# A nanobody against a phage helix-turn-helix protein

The target was a helix-turn-helix domain containing protein from an uncultured Caudovirales phage.

Target sequence: MSARARATDPWTSMDAAMRVATQPLKSRILYLFEEHRYPLTDEQLIALYRKQAISYRWSLASDSGIRSRRSELVDEGELIDTGRTELTVSGRHTTLWGLPWLLS

Starting nanobody, numbered sequentially along the chain: DVQLVESGGGLVQAGGSLRLSCAASGFSFRYTDMYWGRQAPGKGREWVSGINIDGSVTAYASSVKGRFTISRDNAKNTLYLQMNNLKPEDTALYYCVKARYPLPYLLPLDEGLDYWGQGTQVTVSS

Structure prediction before any mutation:
């Protein structure tokens, strides 16, 4: 069974670098695309993030924070516009984003 | 599919040095914290070192701190472990490791280290 260390455990004598949170939001977003394995809209990504953050004890992220990090990942080439859209509940078209190496 | 392929192990005299490499594919290496683990004969798996996505934060098991240096080259999707002043107790199968999901802290703390490569043998003779 897995065990978890608390932030205040004997880490106080360890290198301060070991106590620094290393998990940027972009890493979590990319993981969600990798696990899902299909393109996602921003709304779907946000919903997945909220669900998985509970399970993985990730910090909260705002909807706009997630959208901004997704946009940066697209600018960097880590995600791409698939050229496909879905309709929102309001009837607007919204982009499906995806991992370039899964879209063949 | 996640692939982690280690290399650079071998037989070395105590006090010697080796440099391990891990070629990674099938995931976004640049955005993935990476780790080295090892398994000595007859023992369980042991975390050795970890490095965050840009290398700005590194962590080491107390048994190797000061002797081992973890690094990464994101352009080459490659993780490294420089091992100096090797001791017979460093003899082990060394693994490149990633968590299944991004962990909250660099130190793995018993969860999420699900992907281990095939390993590269390091043998340190006295």
């Amino acid at each position: 069974m897995s065990a978890r260390a608390r932030a205040t455990d004997p880490w106080t004598s360890m290198d301060a670098a070991m106590r620094v949170a290393t998990q940027p939001l972009k890493s979590r977003i990319l993981y969600l695309f990798e696990e899902h394995r299909y393109p996602l809209t921003d709304e779907q990504l946000i919903a997945l993030y909220r669900k998985q953050a509970i399970s993985y004890r990730w910090s909260l992220a705002s909807d706009s924070g997630i959208r901004s990090r997704r946009s940066e990942l697209v600018d960097e080439g880590e995600l791409i516009d698939t050229g496909r859209t879905e309709l929102t509940v309001s009837g607007r078209h919204t982009t499906l984003w995806g991992l370039p190496w899964l879209l063949s | 599919d996640v692939q982690l392929v280690e290399s650079g192990g071998g037989l070395v005299q105590a006090g010697g040095s080796l440099r391990l490499s891990c070629a990674a594919s099938g995931f976004s290496f640049r955005y993935t914290d990476m780790y080295w683990g090892r398994q000595a004969p007859g023992k369980g798996r042991e975390w050795v070192s970890g490095i965050n996505i840009d290398g700005s934060v590194t962590a080491y098991a107390s048994s190797v701190k000061g002797r081992f240096t973890i690094s990464r080259d994101n352009a080459k999707n490659t993780l490294y472990l420089q091992m100096n002043n090797l001791k017979p107790e460093d003899t082990a199968l060394y693994y490149c490791v990633k968590a299944r999901y991004p962990l909250p802290y660099l130190l793995p703390l018993d969860e999420g280290l699900d992907y281990w490569g095939q390993g590269t043998q390091v043998t340190v003779s006295s």

All structures and effects on binding described here were computed by structure prediction, and none was measured in a laboratory.

## The edges of the binding loops

Changing isoleucine 53 to tyrosine in the binder's CDR2 was expected to leave affinity essentially intact. Isoleucine had grazed the target's Pro24 and Ser27. Tyrosine lay against Pro24, a common pairing of rings, but binder Pro102 lost its packing with target Ser27, perhaps offsetting any gain. The starting design remained the incumbent, the design each new mutant was built on and compared with.

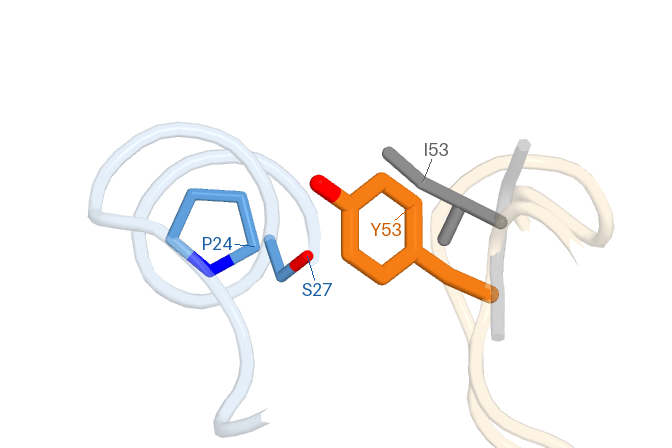
Isoleucine 53 to tyrosine near target Pro24 and Ser27, with the old side chain gray, the new one orange and target residues blue. The close-ups each come from a single predicted structure, whose polar contacts are dashed; the discussion ignores those that don't recur across predictions.

Next to the incumbent, a mutant combining aspartate 33 to glutamate in CDR1 with leucine 107 to lysine in CDR3 was predicted to bind about equally well. Position 33 traded a faint touch of target Thr22 for one of Ser27. Lysine gave up leucine's hydrophobic contact with target Trp11 and Met18, while the binder moved and its Ser28 gained a hydrogen bond to target Glu78. Neither change was kept.

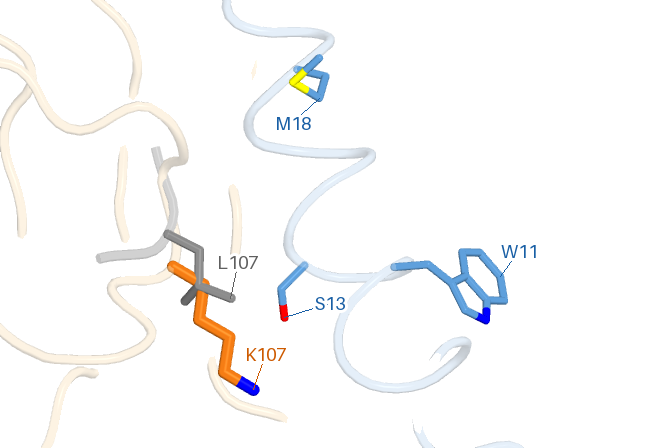
Leucine 107 to lysine, with target Trp11, Ser13 and Met18.

Our model estimated that leucine 107 to proline hardly altered binding, and it was not adopted. The binder repositioned, and the contact with target Trp11 and Met18 again disappeared. Leucine's packing there was apparently dispensable.

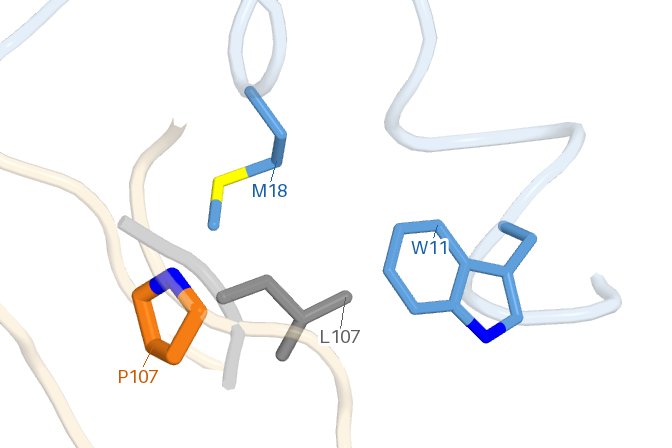
Leucine 107 to proline, with target Trp11 and Met18.

Aspartate 110 to serine, also in CDR3, appeared to have little effect on predicted binding. Although the pose moved, neither residue held a lasting contact with the target, so removing the charge broke no evident interaction. The incumbent stayed.

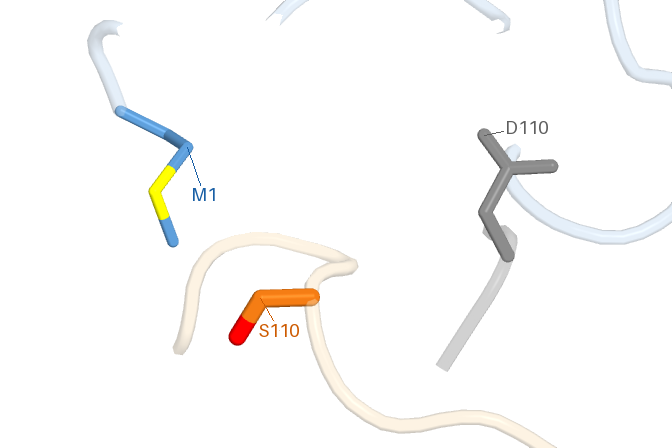
Aspartate 110 to serine near target Met1, with the old binder laid onto the new pose.

Leucine 107 to phenylalanine was expected to leave affinity about where it was. The ring retained target Met18 and exchanged Trp11 for Met14. Methionines accommodate aromatic rings well, but swapping one hydrophobic contact for another brought no evident advantage, and leucine remained.

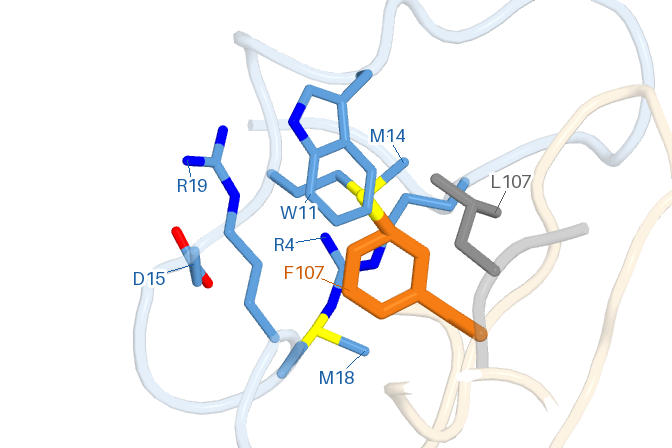
Leucine 107 to phenylalanine among target residues including Trp11, Met14 and Met18.

## CDR1 and the middle of CDR3

The mutant carrying tyrosine 31 to arginine in CDR1 and leucine 106 to arginine in CDR3 was predicted to bind worse than the incumbent, and was discarded. It could not be placed reliably on the target. Binder Tyr31 had nestled among target Lys26, Ser27, Leu30, Leu73 and Glu78, with a hydrogen bond to Glu76 and a backbone-mediated one to Ser27. Binder Leu106 had merely brushed target Thr22. Losing the well-fitted ring was the likelier cause, although the changes were not tested separately.

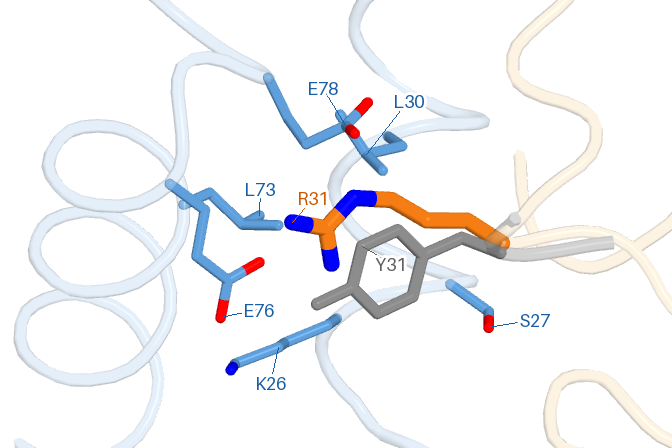
Tyrosine 31 to arginine, laid onto the earlier pose, with target Lys26, Ser27, Leu30, Leu73, Glu76 and Glu78.

Our model estimated that proline 104 to glycine together with leucine 109 to tyrosine, both in CDR3, left binding much the same. Proline had skimmed target Ala21, Thr22, Gln23 and Tyr56; in the altered pose, glycine only skimmed Arg19. Tyrosine rested against target Trp11, whereas leucine had just reached Ala5. Added loop flexibility may have cancelled the aromatic contact, and the pair was dropped.

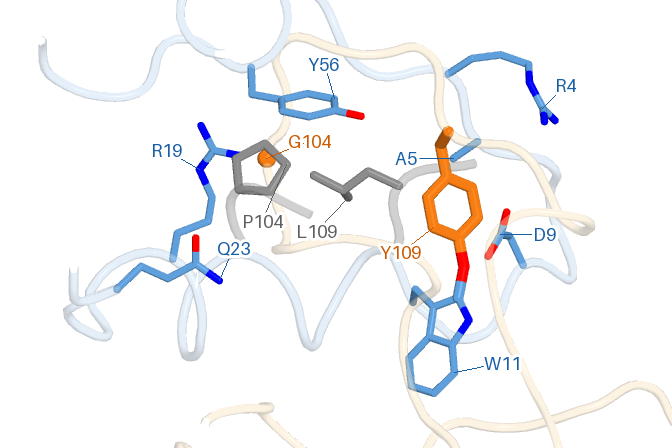
Leucine 109 to tyrosine and proline 104 to glycine, with target residues including Ala5, Trp11, Arg19 and Tyr56.

## CDR2 opposite Met18 and Pro24

Glycine 50 to phenylalanine in CDR2 appeared to improve predicted binding. Glycine, lacking a side chain, had made no stable contact. The new ring settled against target Met18, and as the binder adjusted, its Val57 joined the same methionine. Covering this hydrophobic surface plausibly supplied the gain, and the mutant became the incumbent.

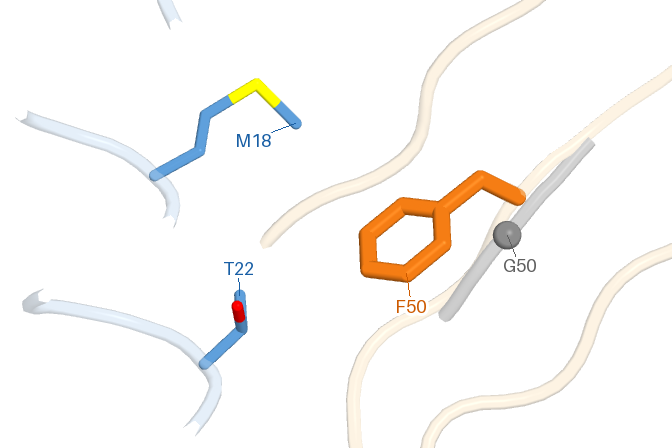
Glycine 50 to phenylalanine, with target Met18 and Thr22.

On this background, isoleucine 53 to tyrosine was expected to leave affinity roughly unchanged. Isoleucine now lay against target Pro24, but tyrosine found no lasting partner. The binder moved, losing the hydrogen bond from its Asp33 to target Gln23 and the packing of its Phe50 and Leu106 with target Met18. The contacts did not explain why these losses cost so little. Isoleucine was retained.

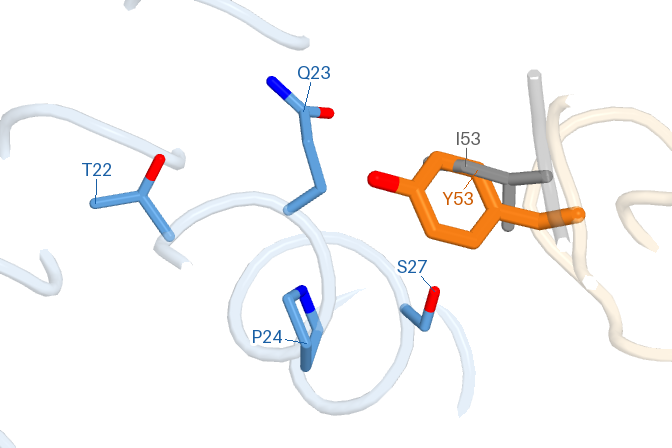
Isoleucine 53 to tyrosine, with target Thr22, Gln23, Pro24 and Ser27.

## CDR1's polar contacts and the CDR3 tyrosine

Next to the incumbent, the serine 28 to arginine mutant in CDR1 was predicted to bind far worse and was rejected. Serine had touched target Leu30 and hydrogen-bonded to Glu34 through both side chain and backbone. With arginine, no credible arrangement of the complex emerged. A nearby glutamate might seem to invite a positive charge, but this site probably depended on a short side chain that let the backbone approach.

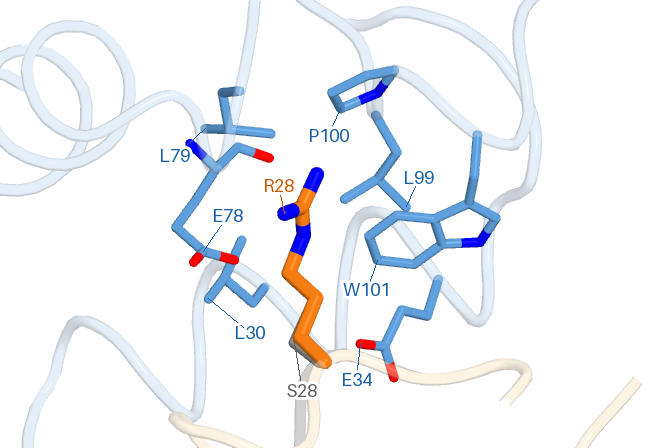
Serine 28 to arginine, laid onto the earlier pose, with target residues including Leu30, Glu34 and Trp101.

Our model estimated that isoleucine 53 to tyrosine combined with tyrosine 101 to arginine in CDR3 diminished binding. Position 53 still met target Pro24, and arginine still lay against the target's Tyr31 and Tyr56. However, the binder moved, and its Ser28 exchanged a hydrogen bond to target Glu34 for one to Glu78. Since Tyr53 alone had been neutral, suspicion fell on the arginine. Neither change was kept.

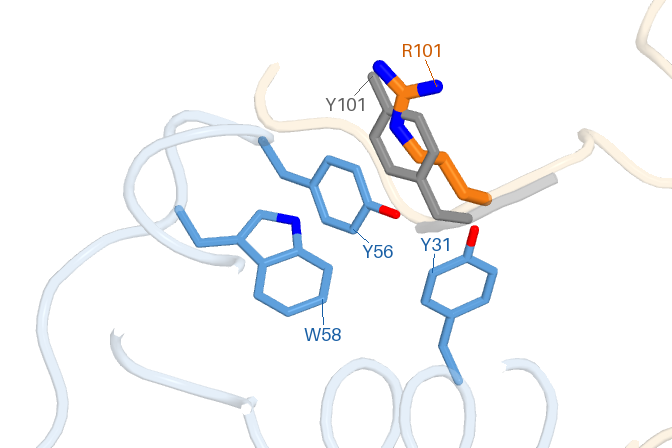
Tyrosine 101 to arginine, with target Tyr31, Tyr56 and Trp58.

Aspartate 33 to lysine in CDR1 appeared to impair predicted binding and was set aside. Aspartate's hydrogen bond to target Gln23 gave way to lysine leaning on Ala21, and in the new pose binder Leu109 reached target Trp11. Those nonpolar contacts seemingly did not repay the lost bond and reversed charge. Glutamate, tolerated here in an earlier pair, had preserved the negative charge.

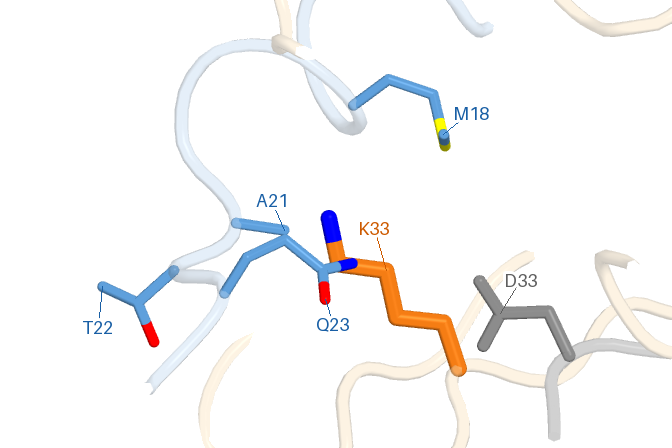
Aspartate 33 to lysine, with target Met18, Ala21, Thr22 and Gln23.

## The base of CDR3 and the aromatic contacts

Aspartate 114 to tyrosine, near the end of CDR3, was expected to raise affinity, and this mutant became the incumbent. Neither residue engaged the target persistently. Instead the binder resettled: its Phe50 gained target Ala21, its Val57 moved from target Met18 to Ala17, and its Ala59 reached target Met14. The benefit was presumably indirect, perhaps arising from how CDR3 was supported.

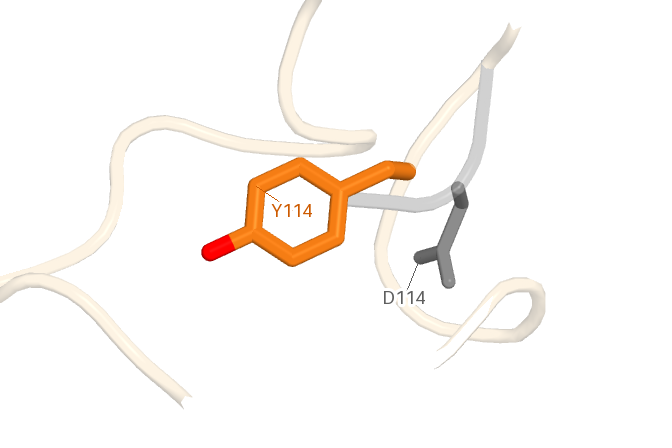
Aspartate 114 to tyrosine, with the old binder laid onto the new pose and no target residue close enough to draw.

A mutant pairing phenylalanine 27 to alanine in CDR1 with phenylalanine 50 to tyrosine in CDR2 was predicted to bind far worse than the incumbent, and was abandoned. Binder Phe27 had only brushed target Glu34 and Trp101, and alanine still brushed Glu34. Yet the neighbouring Ser28 lost its packing with target Leu30 and a hydrogen bond to Glu34. Tyr50 kept target Met18 but lost Ala21. Phe27 may have braced CDR1, or the added hydroxyl may have suited a nonpolar patch poorly; the pair could not distinguish these causes.

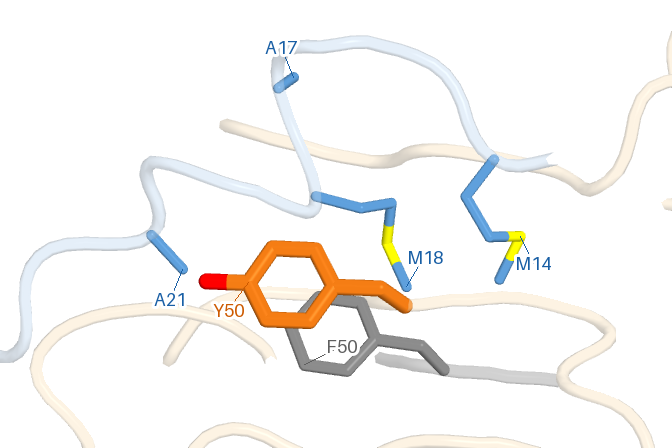
Phenylalanine 50 to tyrosine, with target Met14, Ala17, Met18 and Ala21.

Our model estimated that tyrosine 101 to phenylalanine made little difference to binding. The ring stayed against target Tyr31 and Tyr56, although binder Ala59 lost touch with target Met14. The hydroxyl therefore seemed unnecessary, but removing it gained nothing and tyrosine remained.

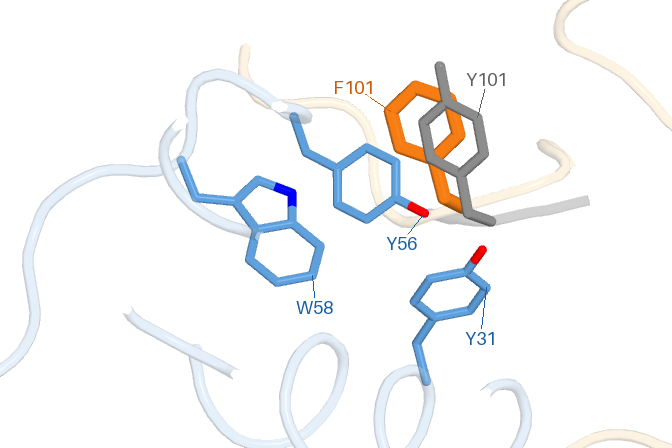
Tyrosine 101 to phenylalanine, with target Tyr31, Tyr56 and Trp58.

## The Gln23–Pro24 loop and CDR3

Isoleucine 53 to tyrosine together with leucine 107 to threonine appeared to improve predicted binding, and both changes entered the incumbent. Tyrosine, like isoleucine, lay against target Pro24, while neither residue at 107 had a stable partner. Binder Tyr31 gained packing with target Pro24, and binder Asp33 with Gln23, as binder Phe50 left target Met18 and binder Val57 left Ala17. A closer fit around the Gln23–Pro24 loop may have outweighed those losses. Neither change was tested alone on this background, so neither could take the credit.

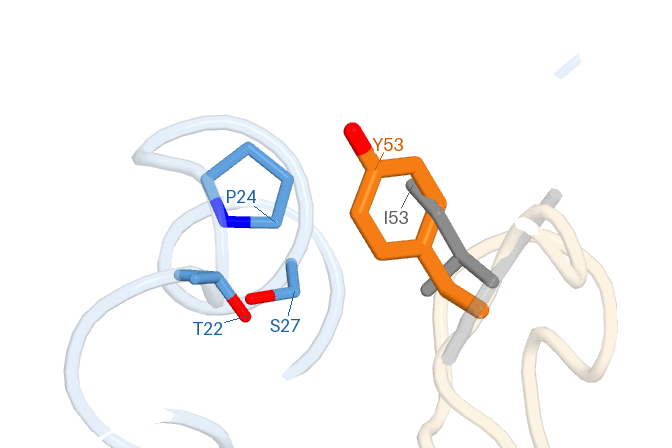
Isoleucine 53 to tyrosine, with target Thr22, Pro24 and Ser27.

Tyrosine 101 to arginine, this time alone, was expected to lower affinity and was not kept. Arginine again lay against target Tyr31 and Tyr56, but the binder moved. Its Phe50 recovered target Met18, while its Tyr31 and Asp33 lost their new packing with Pro24 and Gln23. Given phenylalanine's neutrality, a rigid, uncharged ring seemed to seat the binder better than a flexible cation, even with the same partners.

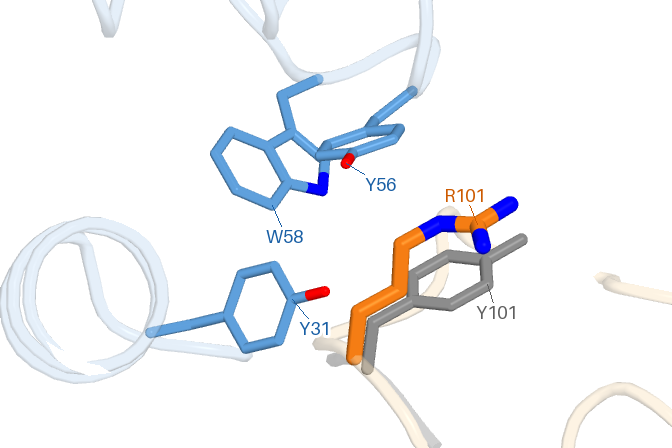
Tyrosine 101 to arginine, with target Tyr31, Tyr56 and Trp58.

Next to the incumbent, a mutant with alanine 99 to leucine and threonine 107 to glycine, both in CDR3, was predicted to bind worse and was discarded. Leucine just reached target Gln23, where alanine had made no firm contact, and position 107 remained unengaged. In the displaced pose, binder Tyr31 gained a hydrogen bond to target Lys26 but lost Pro24, and binder Phe50 regained target Met18. Extra bulk at 99 or flexibility at 107 could have been responsible.

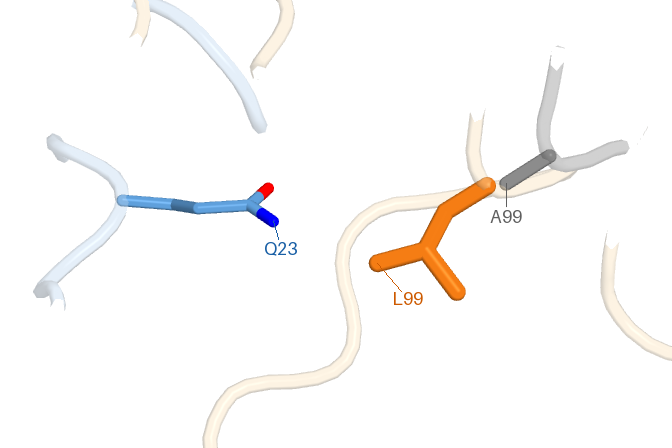
Alanine 99 to leucine, with target Gln23.

## The interface as a whole

The best design carried glycine 50 to phenylalanine, isoleucine 53 to tyrosine, leucine 107 to threonine and aspartate 114 to tyrosine. It was predicted to bind far better than the starting nanobody, although its modelled interface was only moderately certain.

Final sequence: DVQLVESGGGLVQAGGSLRLSCAASGFSFRYTDMYWGRQAPGKGREWVSFINYDGSVTAYASSVKGRFTISRDNAKNTLYLQMNNLKPEDTALYYCVKARYPLPYLTPLDEGLYYWGQGTQVTVSS

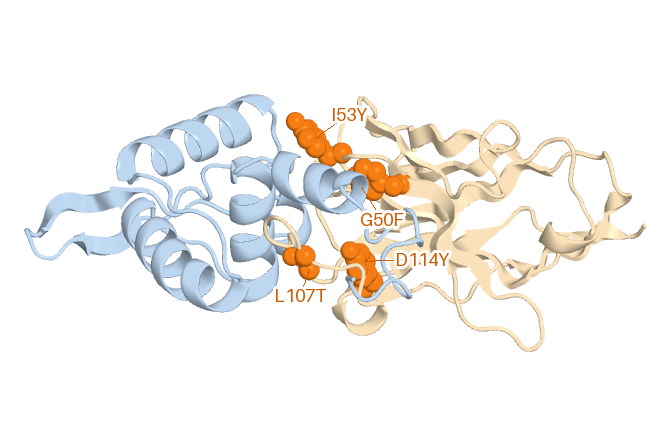
The final complex, with the target pale blue, the binder pale orange and side chains that differ from the start as orange spheres.

The predictions favored a CDR1 with small, polar Ser28 hydrogen-bonded to target Glu34, and Tyr31 fitted among target Pro24, Lys26, Ser27, Leu30 and Leu73 while bonding to Glu76. In the final model, binder Arg30 formed a salt bridge with that same glutamate, and acidic Asp33 hydrogen-bonded to target Gln23.

In CDR3 they favored an aromatic ring at 101, tyrosine or phenylalanine, against target Tyr31 and Tyr56. Binder Pro102, never varied, sat among target Ser27, Arg28, Tyr31 and Trp58, with a backbone hydrogen bond to Trp58. Position 107 tolerated varied chemistry, and tyrosine at 114 helped without direct contact.

In CDR2 they favored phenylalanine over glycine at 50, though its partners varied with the pose. It finally lay against target Arg19 and Trp11, the latter also covered by binder Tyr35, Trp47 and Leu109. Tyr53 beside target Pro24 was favored only in company with Thr107, after Phe50 and Tyr114 were in place.

The predictions argued against arginine at binder positions 28 and 101 and lysine at 33. They also disfavored, only as pairs, arginines at 31 and 106, Ala27 with Tyr50, and Leu99 with Gly107. Overall, they favored well-seated rings and short hydrogen-bonding side chains at the core contacts over long, positively charged ones.